# Designing a minibinder against RatA

The target is the ribosome association toxin RatA from an unclassified Porticoccaceae bacterium, possibly a single domain of it. Its binding site poses a mixed chemical problem: aromatic and aliphatic side chains, which favor burial, lie beside arginines and asparagines, which need water or polar partners. A binder has to cover the first group without stranding the second.

Target sequence: MVCSMSVVSVSREINTSKSALWQLISSEGNLEKFHPFCKKNEVISWSGKTSEDKLTYLNNRTFIRKWNSWEESNGYTLTISNTRFSADVDWSITGNTKKSSITISIRPNFLPNNPIAQWFAFNLLIKHRLRNYLDHVLTGLNDFLITDTKVSANQYGVHPWFS

Starting binder, 77 residues: SSFLIKILKILVIVPKDSGMDYEEFLEVLQSDDDDDDDDDDDDLSSEDRELLKVIKKAMKYLKRKFEEQFDEIFANN

Computed backbone of the complex, before any changes:
């Protein structure tokens, strides 16, 4: 049975070109440059829509990212998962030669199966944890693009699930 | 009101379906210690004020238990 899927989206406007933003998020191992909860980002294969990499969070949990779509210069989608967790992620960018905008959307597949419990788990907790997570990731992305300085572990605070 | 009662009926389903201790849940709903009857809207009936207090307790309990469940899943490495 199909339940209403819960999605968290966060957007950020960045004072850098769309091309610079795309070059960063489409590069091998990019999470190590800007992602404040990333300990290690290891490429398994890097071939557009069939790309695959591994993300190790600061607490040493590892996840596999498998791309589902890749639209050159505009974004991509992927599934991030391990044995207990799965989520679908969309990275979408717009912009011009001076400014850009990025939206990251997460649709978790780890919510309770019961629709009522799912709604309460999502609205009482999960969406706030994921919004906070994405806010920190996008802050790191912005700061790296503006300053060309790697973002440090937990630079914007710890996260209960990833630090 | 009928709406608040429906909300409460839905809320009591959640503990059973989420692996929570239902008797603990009921004890929290019956507790008076954390809720004051302060400067609420005078347009609300006494029954609606009490229902909102119970609903608030239920929501607070559920949030705490989900925190325990999901934080443990993600932090357990």
């Amino acid at each position: 049975m199909v339940c209403s899927m819960s999605v968290v989206s966060v957007s950020r406007e960045i004072n850098t070109s769309k091309s610079a933003l795309w070059q960063l998020i489409s590069s091998e191992g990019n999470l190590e440059k800007f992602h404040p909860f990333c300990k290690k980002n290891e490429v398994i294969s890097w071939s557009g829509k069939t790309s695959e990499d591994k993300l190790t969070y600061l607490n040493n949990r590892t996840f596999i990212r498998k791309w589902n779509s890749w639209e050159e210069s505009n974004g991509y989608t992927l599934t991030i998962s391990n044995t207990r967790f799965s989520a679908d992620v969309d990275w979408s960018i717009t912009g011009n030669t001076k400014k850009s905008s990025i939206t990251i959307s997460i649709r978790p597949n780890f919510l309770p199966n019961n629709p009522i419990a799912q709604w309460f788990a999502f609205n009482l907790l999960i969406k706030h944890r994921l919004r906070n997570y994405l806010d920190h990731v996008l802050t790191g992305l912005n700061d790296f693009l503006i300053t060309d300085t790697k973002v440090s572990a937990n630079q914007y605070g710890v996260h209960p699930w990833f630090s | 009101s009928s709406f608040l009662i429906k909300i409460l009926k839905i809320l009591v389903i959640v503990p059973k379906d989420s692996g929570m201790d239902y008797e603990e849940f009921l004890e929290v709903l019956q507790s008076d210690d954390d809720d004051d009857d302060d400067d609420d809207d005078d347009d609300l009936s006494s029954e609606d004020r009490e229902l909102l207090k119970v609903i608030k307790k239920a929501m607070k309990y559920l949030k705490r238990k989900f925190e325990e469940q999901f934080d443990e899943i993600f932090a357990n490495n």

All structures here are computed, as is every verdict on whether binding rises, falls or holds; nothing was measured. The binder meets the target through its helices 1 and 3. Each mutant is made from, and compared with, the working design, meaning the best one so far. Changes always refer to binder residues.

## 1. What does F74E do to binding?

Prediction: A large loss. F74, in helix 3, rests against target F85, F110, W161 and F162. The mutant cannot be placed reliably, probably because a carboxylate is costly to bury among aromatic rings. F74 stays.

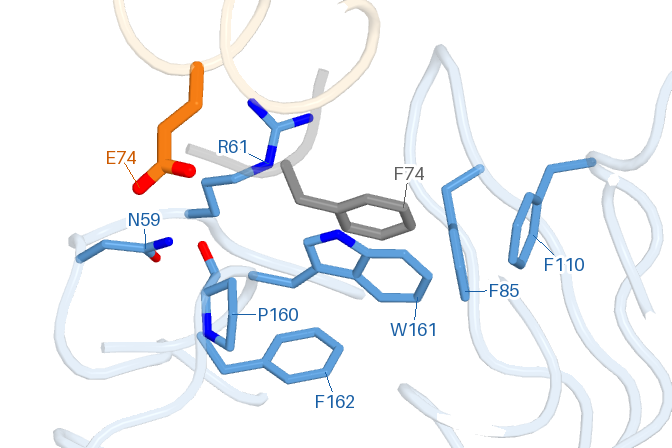
F74E laid onto the earlier pose near target F85, F110 and W161, with the old side chain gray, the new one orange and target residues blue. Each close-up shows one of several predicted models, with close polar atoms joined by dashes; the discussion ignores those that don't recur across predictions.

## 2. How does F70W/F74V/N77S fare?

Prediction: Binding is greatly reduced, and the pose becomes uncertain. F70, in helix 3, lies against target F110, P112, A121, L125 and I126, while N77, in the terminal loop, has no steady partner. Tryptophan may crowd position 70, or valine may underfill position 74, but the effects cannot be separated. None is kept.

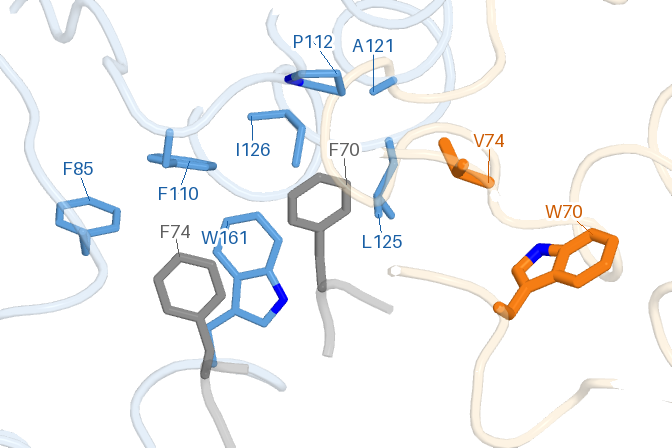
F70W and F74V laid onto the earlier pose near target F85, F110, I126 and W161.

## 3. What follows from N77W?

Prediction: The complex is destabilized. A large ring replaces a terminal residue with no lasting target contact, and no dependable binding mode emerges. The contacts do not explain the loss. N77 stays.

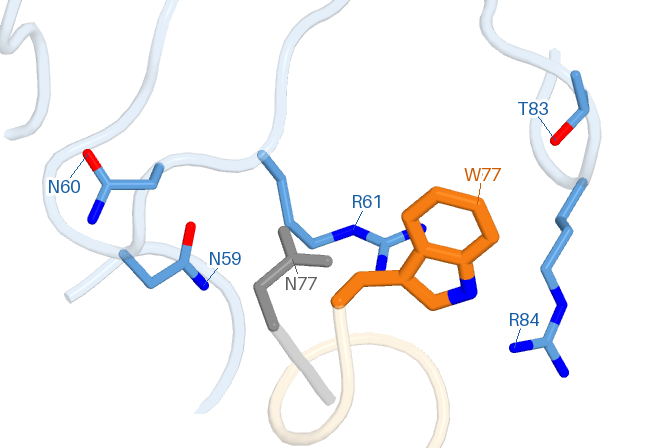
N77W laid onto the earlier pose near target N59, R61 and R84.

## 4. Can F66M serve in helix 3?

Prediction: Binding falls sharply. F66 presses against target F120, A121 and L125, and with methionine the binder's placement is unclear. Both side chains are nonpolar, so the broad, rigid shape of the ring probably matters. F66 is retained.

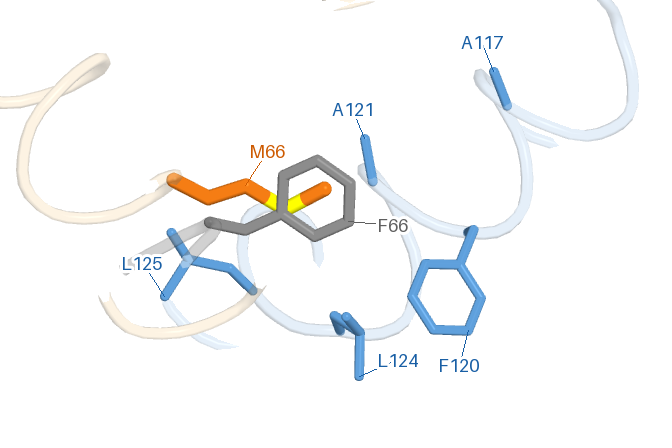
F66M beside target F120, A121 and L125.

## 5. What is the effect of F70M/D71W/N76Q?

Prediction: Binding is essentially unchanged. M70 keeps target F110 and I126 and reaches W161, but gives up P112, A121 and L125. In helix 3, D71 forms a salt bridge to target R129 and a hydrogen bond to W161; W71 instead leans on target R61. Loop residue 76 only grazes the target either way. Binder E67 now hydrogen-bonds to target W161, so gains may offset losses. The working design stands.

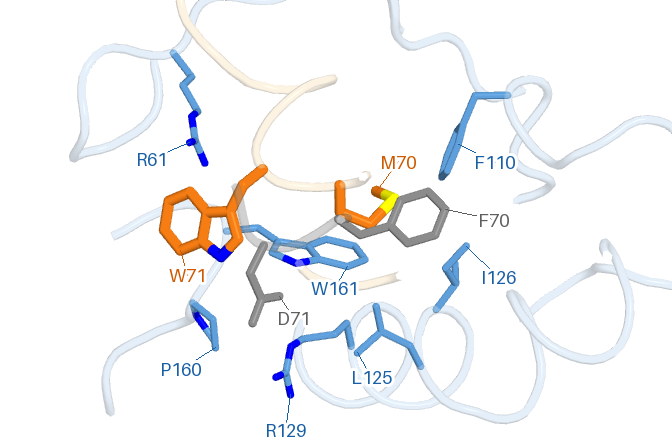
F70M and D71W among target R61, F110, I126, R129 and W161.

## 6. What does D71W do alone?

Prediction: A loss, with no well-defined pose. Removing the carboxylate sacrifices its bonds to target R129 and W161, a likely cost. The companion changes in mutant 5 apparently compensate, so the need for aspartate depends on its surroundings. D71 stays.

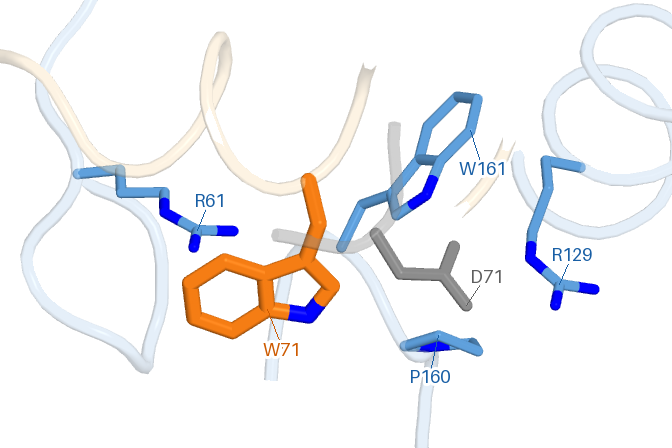
D71W near target R61, R129 and W161.

## 7. How does F66Y compare?

Prediction: Binding is reduced and the arrangement is unresolved. Tyrosine keeps the ring but brings a hydroxyl to the nonpolar patch of target F120, A121 and L125. Taken with F66M, this suggests that the spot prefers a ring with no polar tip. F66 stays.

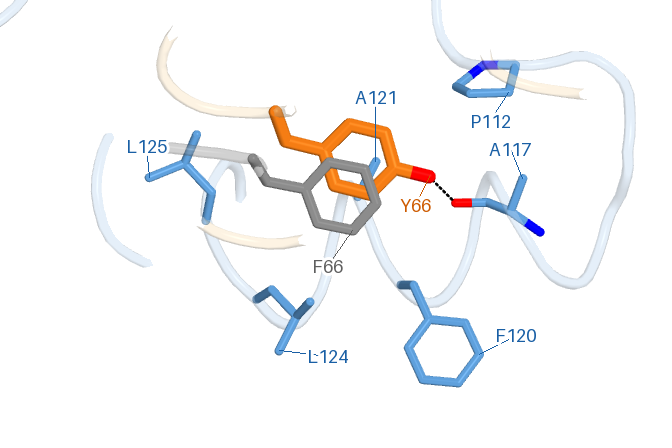
F66Y beside target F120, A121 and L125.

## 8. What happens with F74K?

Prediction: The complex is strongly destabilized and has no trustworthy pose. Lysine fares as poorly as glutamate among target F85, F110, W161 and F162, which suggests that this pocket resists charge of either sign. The change is dropped.

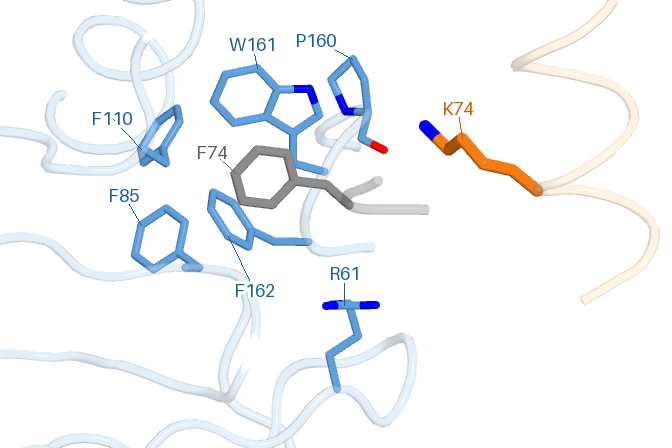
F74K laid onto the earlier pose near target F85, F110, W161 and F162.

## 9. How does binding respond to L62Y?

Prediction: It is reduced. L62, in helix 3, only brushes target L124, and the tyrosine mutant finds no settled position. The larger ring might crowd the interface, though so faint a contact explains little. L62 remains.

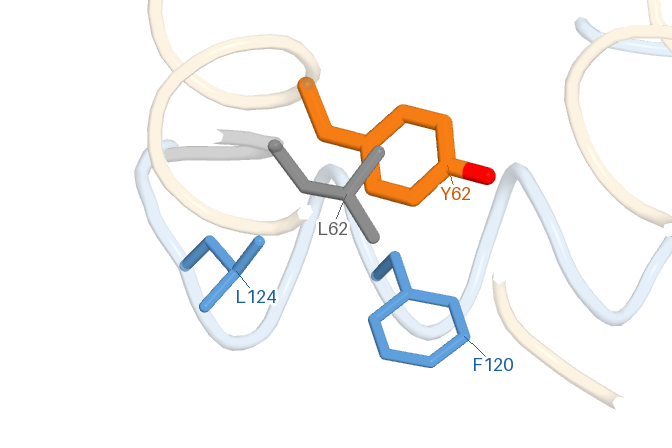
L62Y near target F120 and L124.

## 10. What comes of L11K/F70Q/N77A?

Prediction: A large loss, leaving the pose in doubt. L11, in helix 1, lies against target F120, and F70 covers the patch around target F110 and I126. Making both positions polar plausibly weakens two nonpolar contact areas, although neither change is separated from the other or from N77A in the loop. All are discarded.

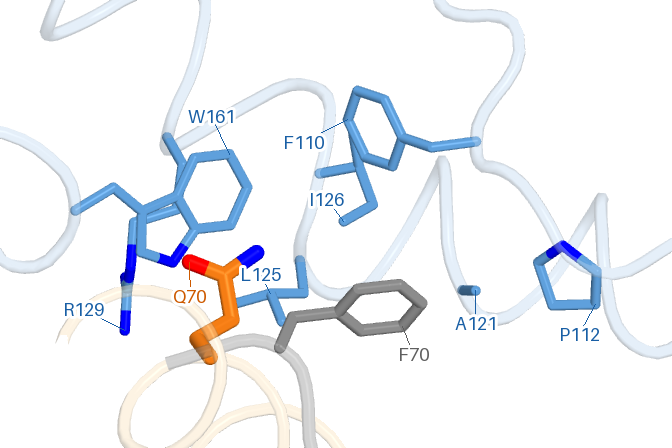
F70Q laid onto the earlier pose near target F110, P112, L125 and I126.

## 11. What does S18W do in helix 1?

Prediction: It destabilizes the complex. S18 just skims target A117, and with tryptophan there is no reliable bound structure. The rigid double ring may be too bulky for this edge of the site. The change is not kept.

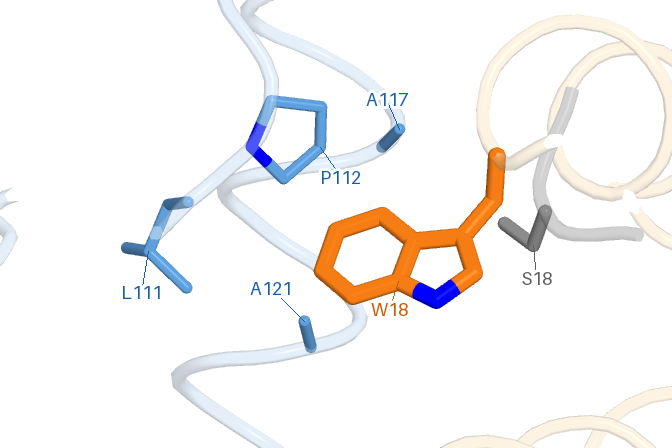
S18W near target P112, A117 and A121.

## 12. How does F74L fare?

Prediction: Binding is improved. Leucine keeps target F85 and W161, exchanges F110 and F162 for R61 and F63, and hydrogen-bonds through its backbone to target N82. Binder D71 loses its bond to target W161 but gains a salt bridge to target R61. A smaller side chain that is still nonpolar may let this end of the helix settle more comfortably. F74L enters the working design.

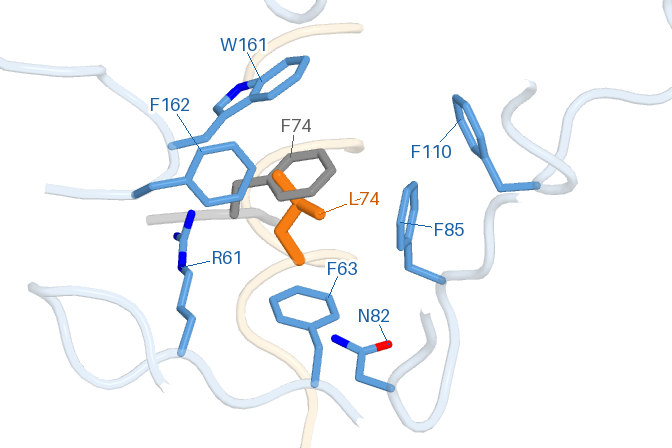
F74L among target R61, F63, N82, F85 and W161.

## 13. What is the effect of I10Q/A58G/A75G?

Prediction: A gain. In helix 1, residue 10 shifts from target F120 to I116. Residue 58, in helix 3, has no steady contact before or after. In the loop, A75 barely reaches target R61, whereas G75 makes a backbone hydrogen bond to it, perhaps helped by glycine's flexibility. Binder V14 also gains target I116, and binder L62 gains target F120. No single change can be credited, and all three are carried forward.

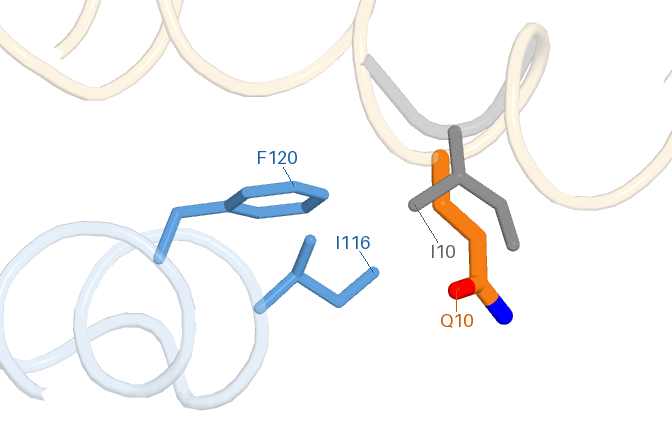
I10Q beside target I116 and F120.

## 14. What follows from D17E/M59L/L74F?

Prediction: Binding stays about level. In helix 1, E17 still touches target N114 but lacks the hydrogen bond that D17 makes. In helix 3, L59 adds target F120 to the existing contact with L124. The restored F74 regains target F162 and loses its packing against R61. These effects may cancel, so the result does not overturn mutant 12. The working design is unaltered.

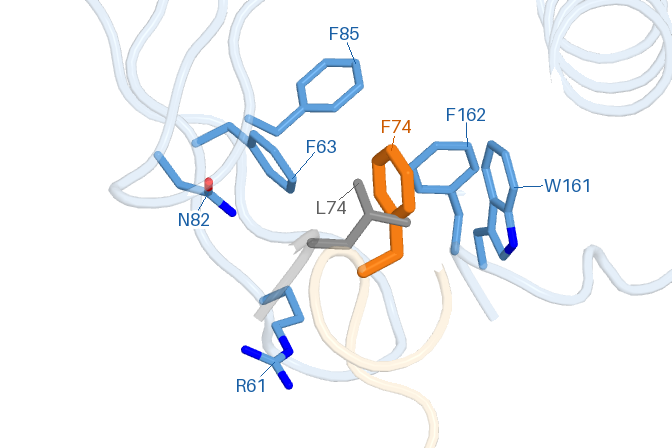
L74F among target R61, F63, F85, W161 and F162.

## 15. How does K63R/E72D/G75L compare?

Prediction: Binding is much reduced. In helix 3, residue 63 moves from target L125 to L124, and D72 preserves the salt bridge to target R84. L75 lies against target R61 but lacks glycine's backbone hydrogen bond. That lost bond is a plausible cause, although G75L is not tested alone. None is adopted.

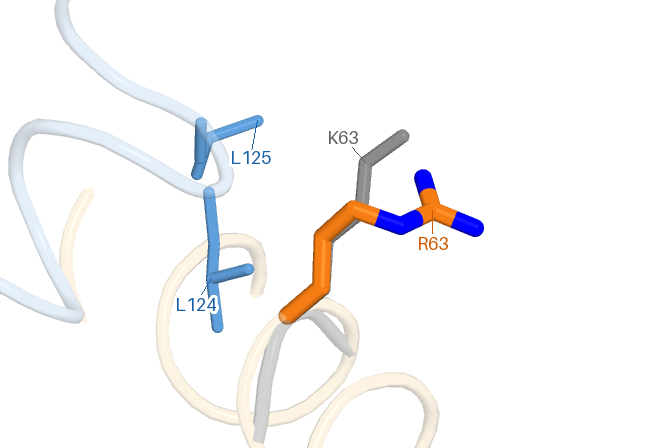
K63R beside target L124 and L125.

## 16. What happens with S18Q?

Prediction: The complex is stabilized. Where serine scarcely meets target A117, glutamine packs against both A117 and P112. Farther away, binder D71 trades its bonds to target R61 for bonds to R129 and W161. A slender, flexible side chain seems to span a gap that serine leaves open and tryptophan fits poorly. S18Q joins the working design.

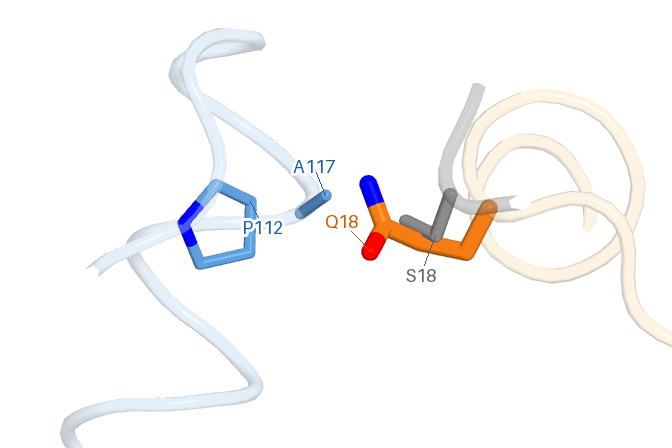
S18Q beside target P112 and A117.

## 17. What does L11Q do to binding?

Prediction: A large loss. L11 covers part of target F120, and with glutamine the binder has no convincing placement. An amide of similar size is probably a poor substitute for hydrocarbon against this ring. L11 stays.

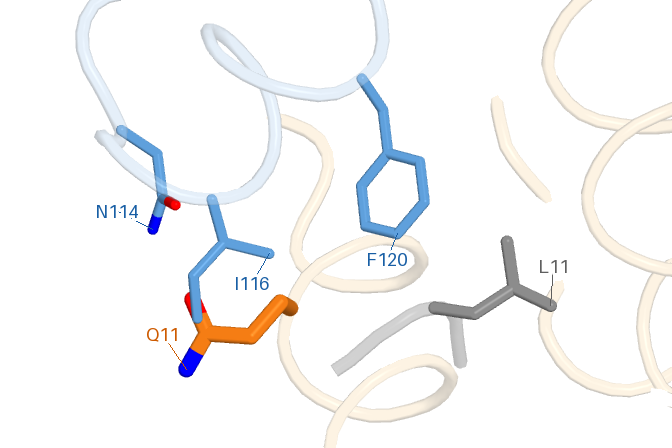
L11Q laid onto the earlier pose near target N114, I116 and F120.

## 18. What comes of V14A?

Prediction: Binding is reduced. V14, in helix 1, touches target I116, A117 and F120, but alanine reaches only F120. Binder D17 also loses target N114, and binder Q18 loses target P112, despite new contacts from binder I13 and F66. Valine's branches appear to seat this stretch of helix. V14 is retained.

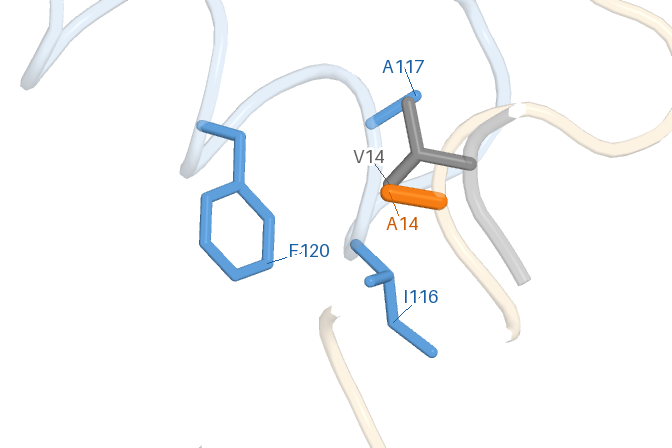
V14A beside target I116, A117 and F120.

## 19. How does binding respond to L11S?

Prediction: It drops steeply, and the pose is again uncertain. Serine is both shorter and more polar than the leucine that meets target F120. Together with L11Q, this points to a need for a nonpolar side chain here. L11 stays.

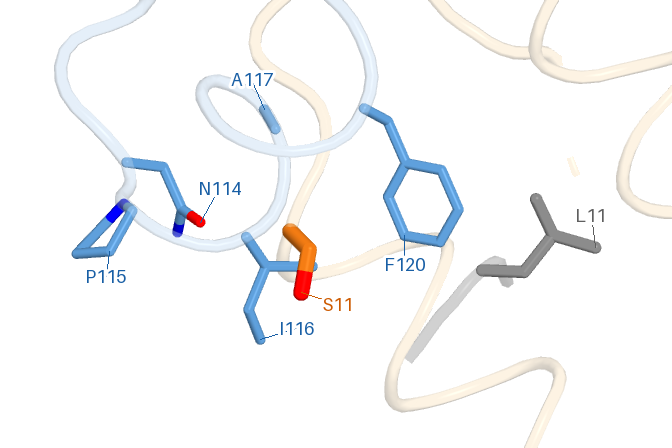
L11S laid onto the earlier pose near target N114, I116 and F120.

## The resulting design

The best design overall is mutant 16, which carries I10Q/S18Q/A58G/F74L/A75G. Its predicted binding is much better than that of the starting binder, and its interface is modelled with confidence.

Final sequence: SSFLIKILKQLVIVPKDQGMDYEEFLEVLQSDDDDDDDDDDDDLSSEDRELLKVIKKGMKYLKRKFEEQFDEILGNN

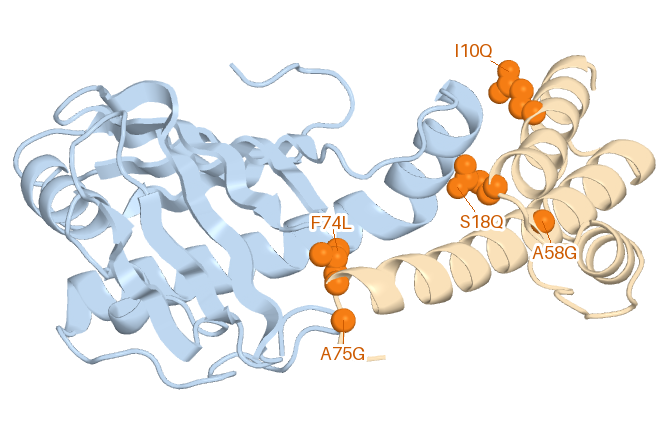
The final complex, with the target pale blue, the binder pale orange and side chains that differ from the start shown as orange spheres.

## What this target wants

The predictions favor a nonpolar core around target F120, supplied by binder L11, V14 and F66 with support from M59 and L62. Position 11 does best with leucine, position 14 with the bulk of valine, and position 66 with an unsubstituted ring. Binder F70 extends the core to target F110, I126 and W161; methionine is tolerated there in one combination. At position 74, leucine is favored over phenylalanine in the only direct comparison, and it finally sits among target F63, F85, F110 and W161.

Around the rim, the predictions favor polar, adaptable residues. Binder Q18 lies against target P112 and A117, D17 hydrogen-bonds to target N114, and E67 and D71 pair with target R129. The binder's backbone from 72 to 75 hydrogen-bonds to target R61. Q10, G58 and G75 are supported only as a group.

The computed results argue against charge at position 74, polar residues at 11, alanine at 14, methionine or tyrosine at 66, and D71W on its own. They also discourage large rings at 18, 62 and 77, where little contact with the target does not mean that extra bulk is welcome.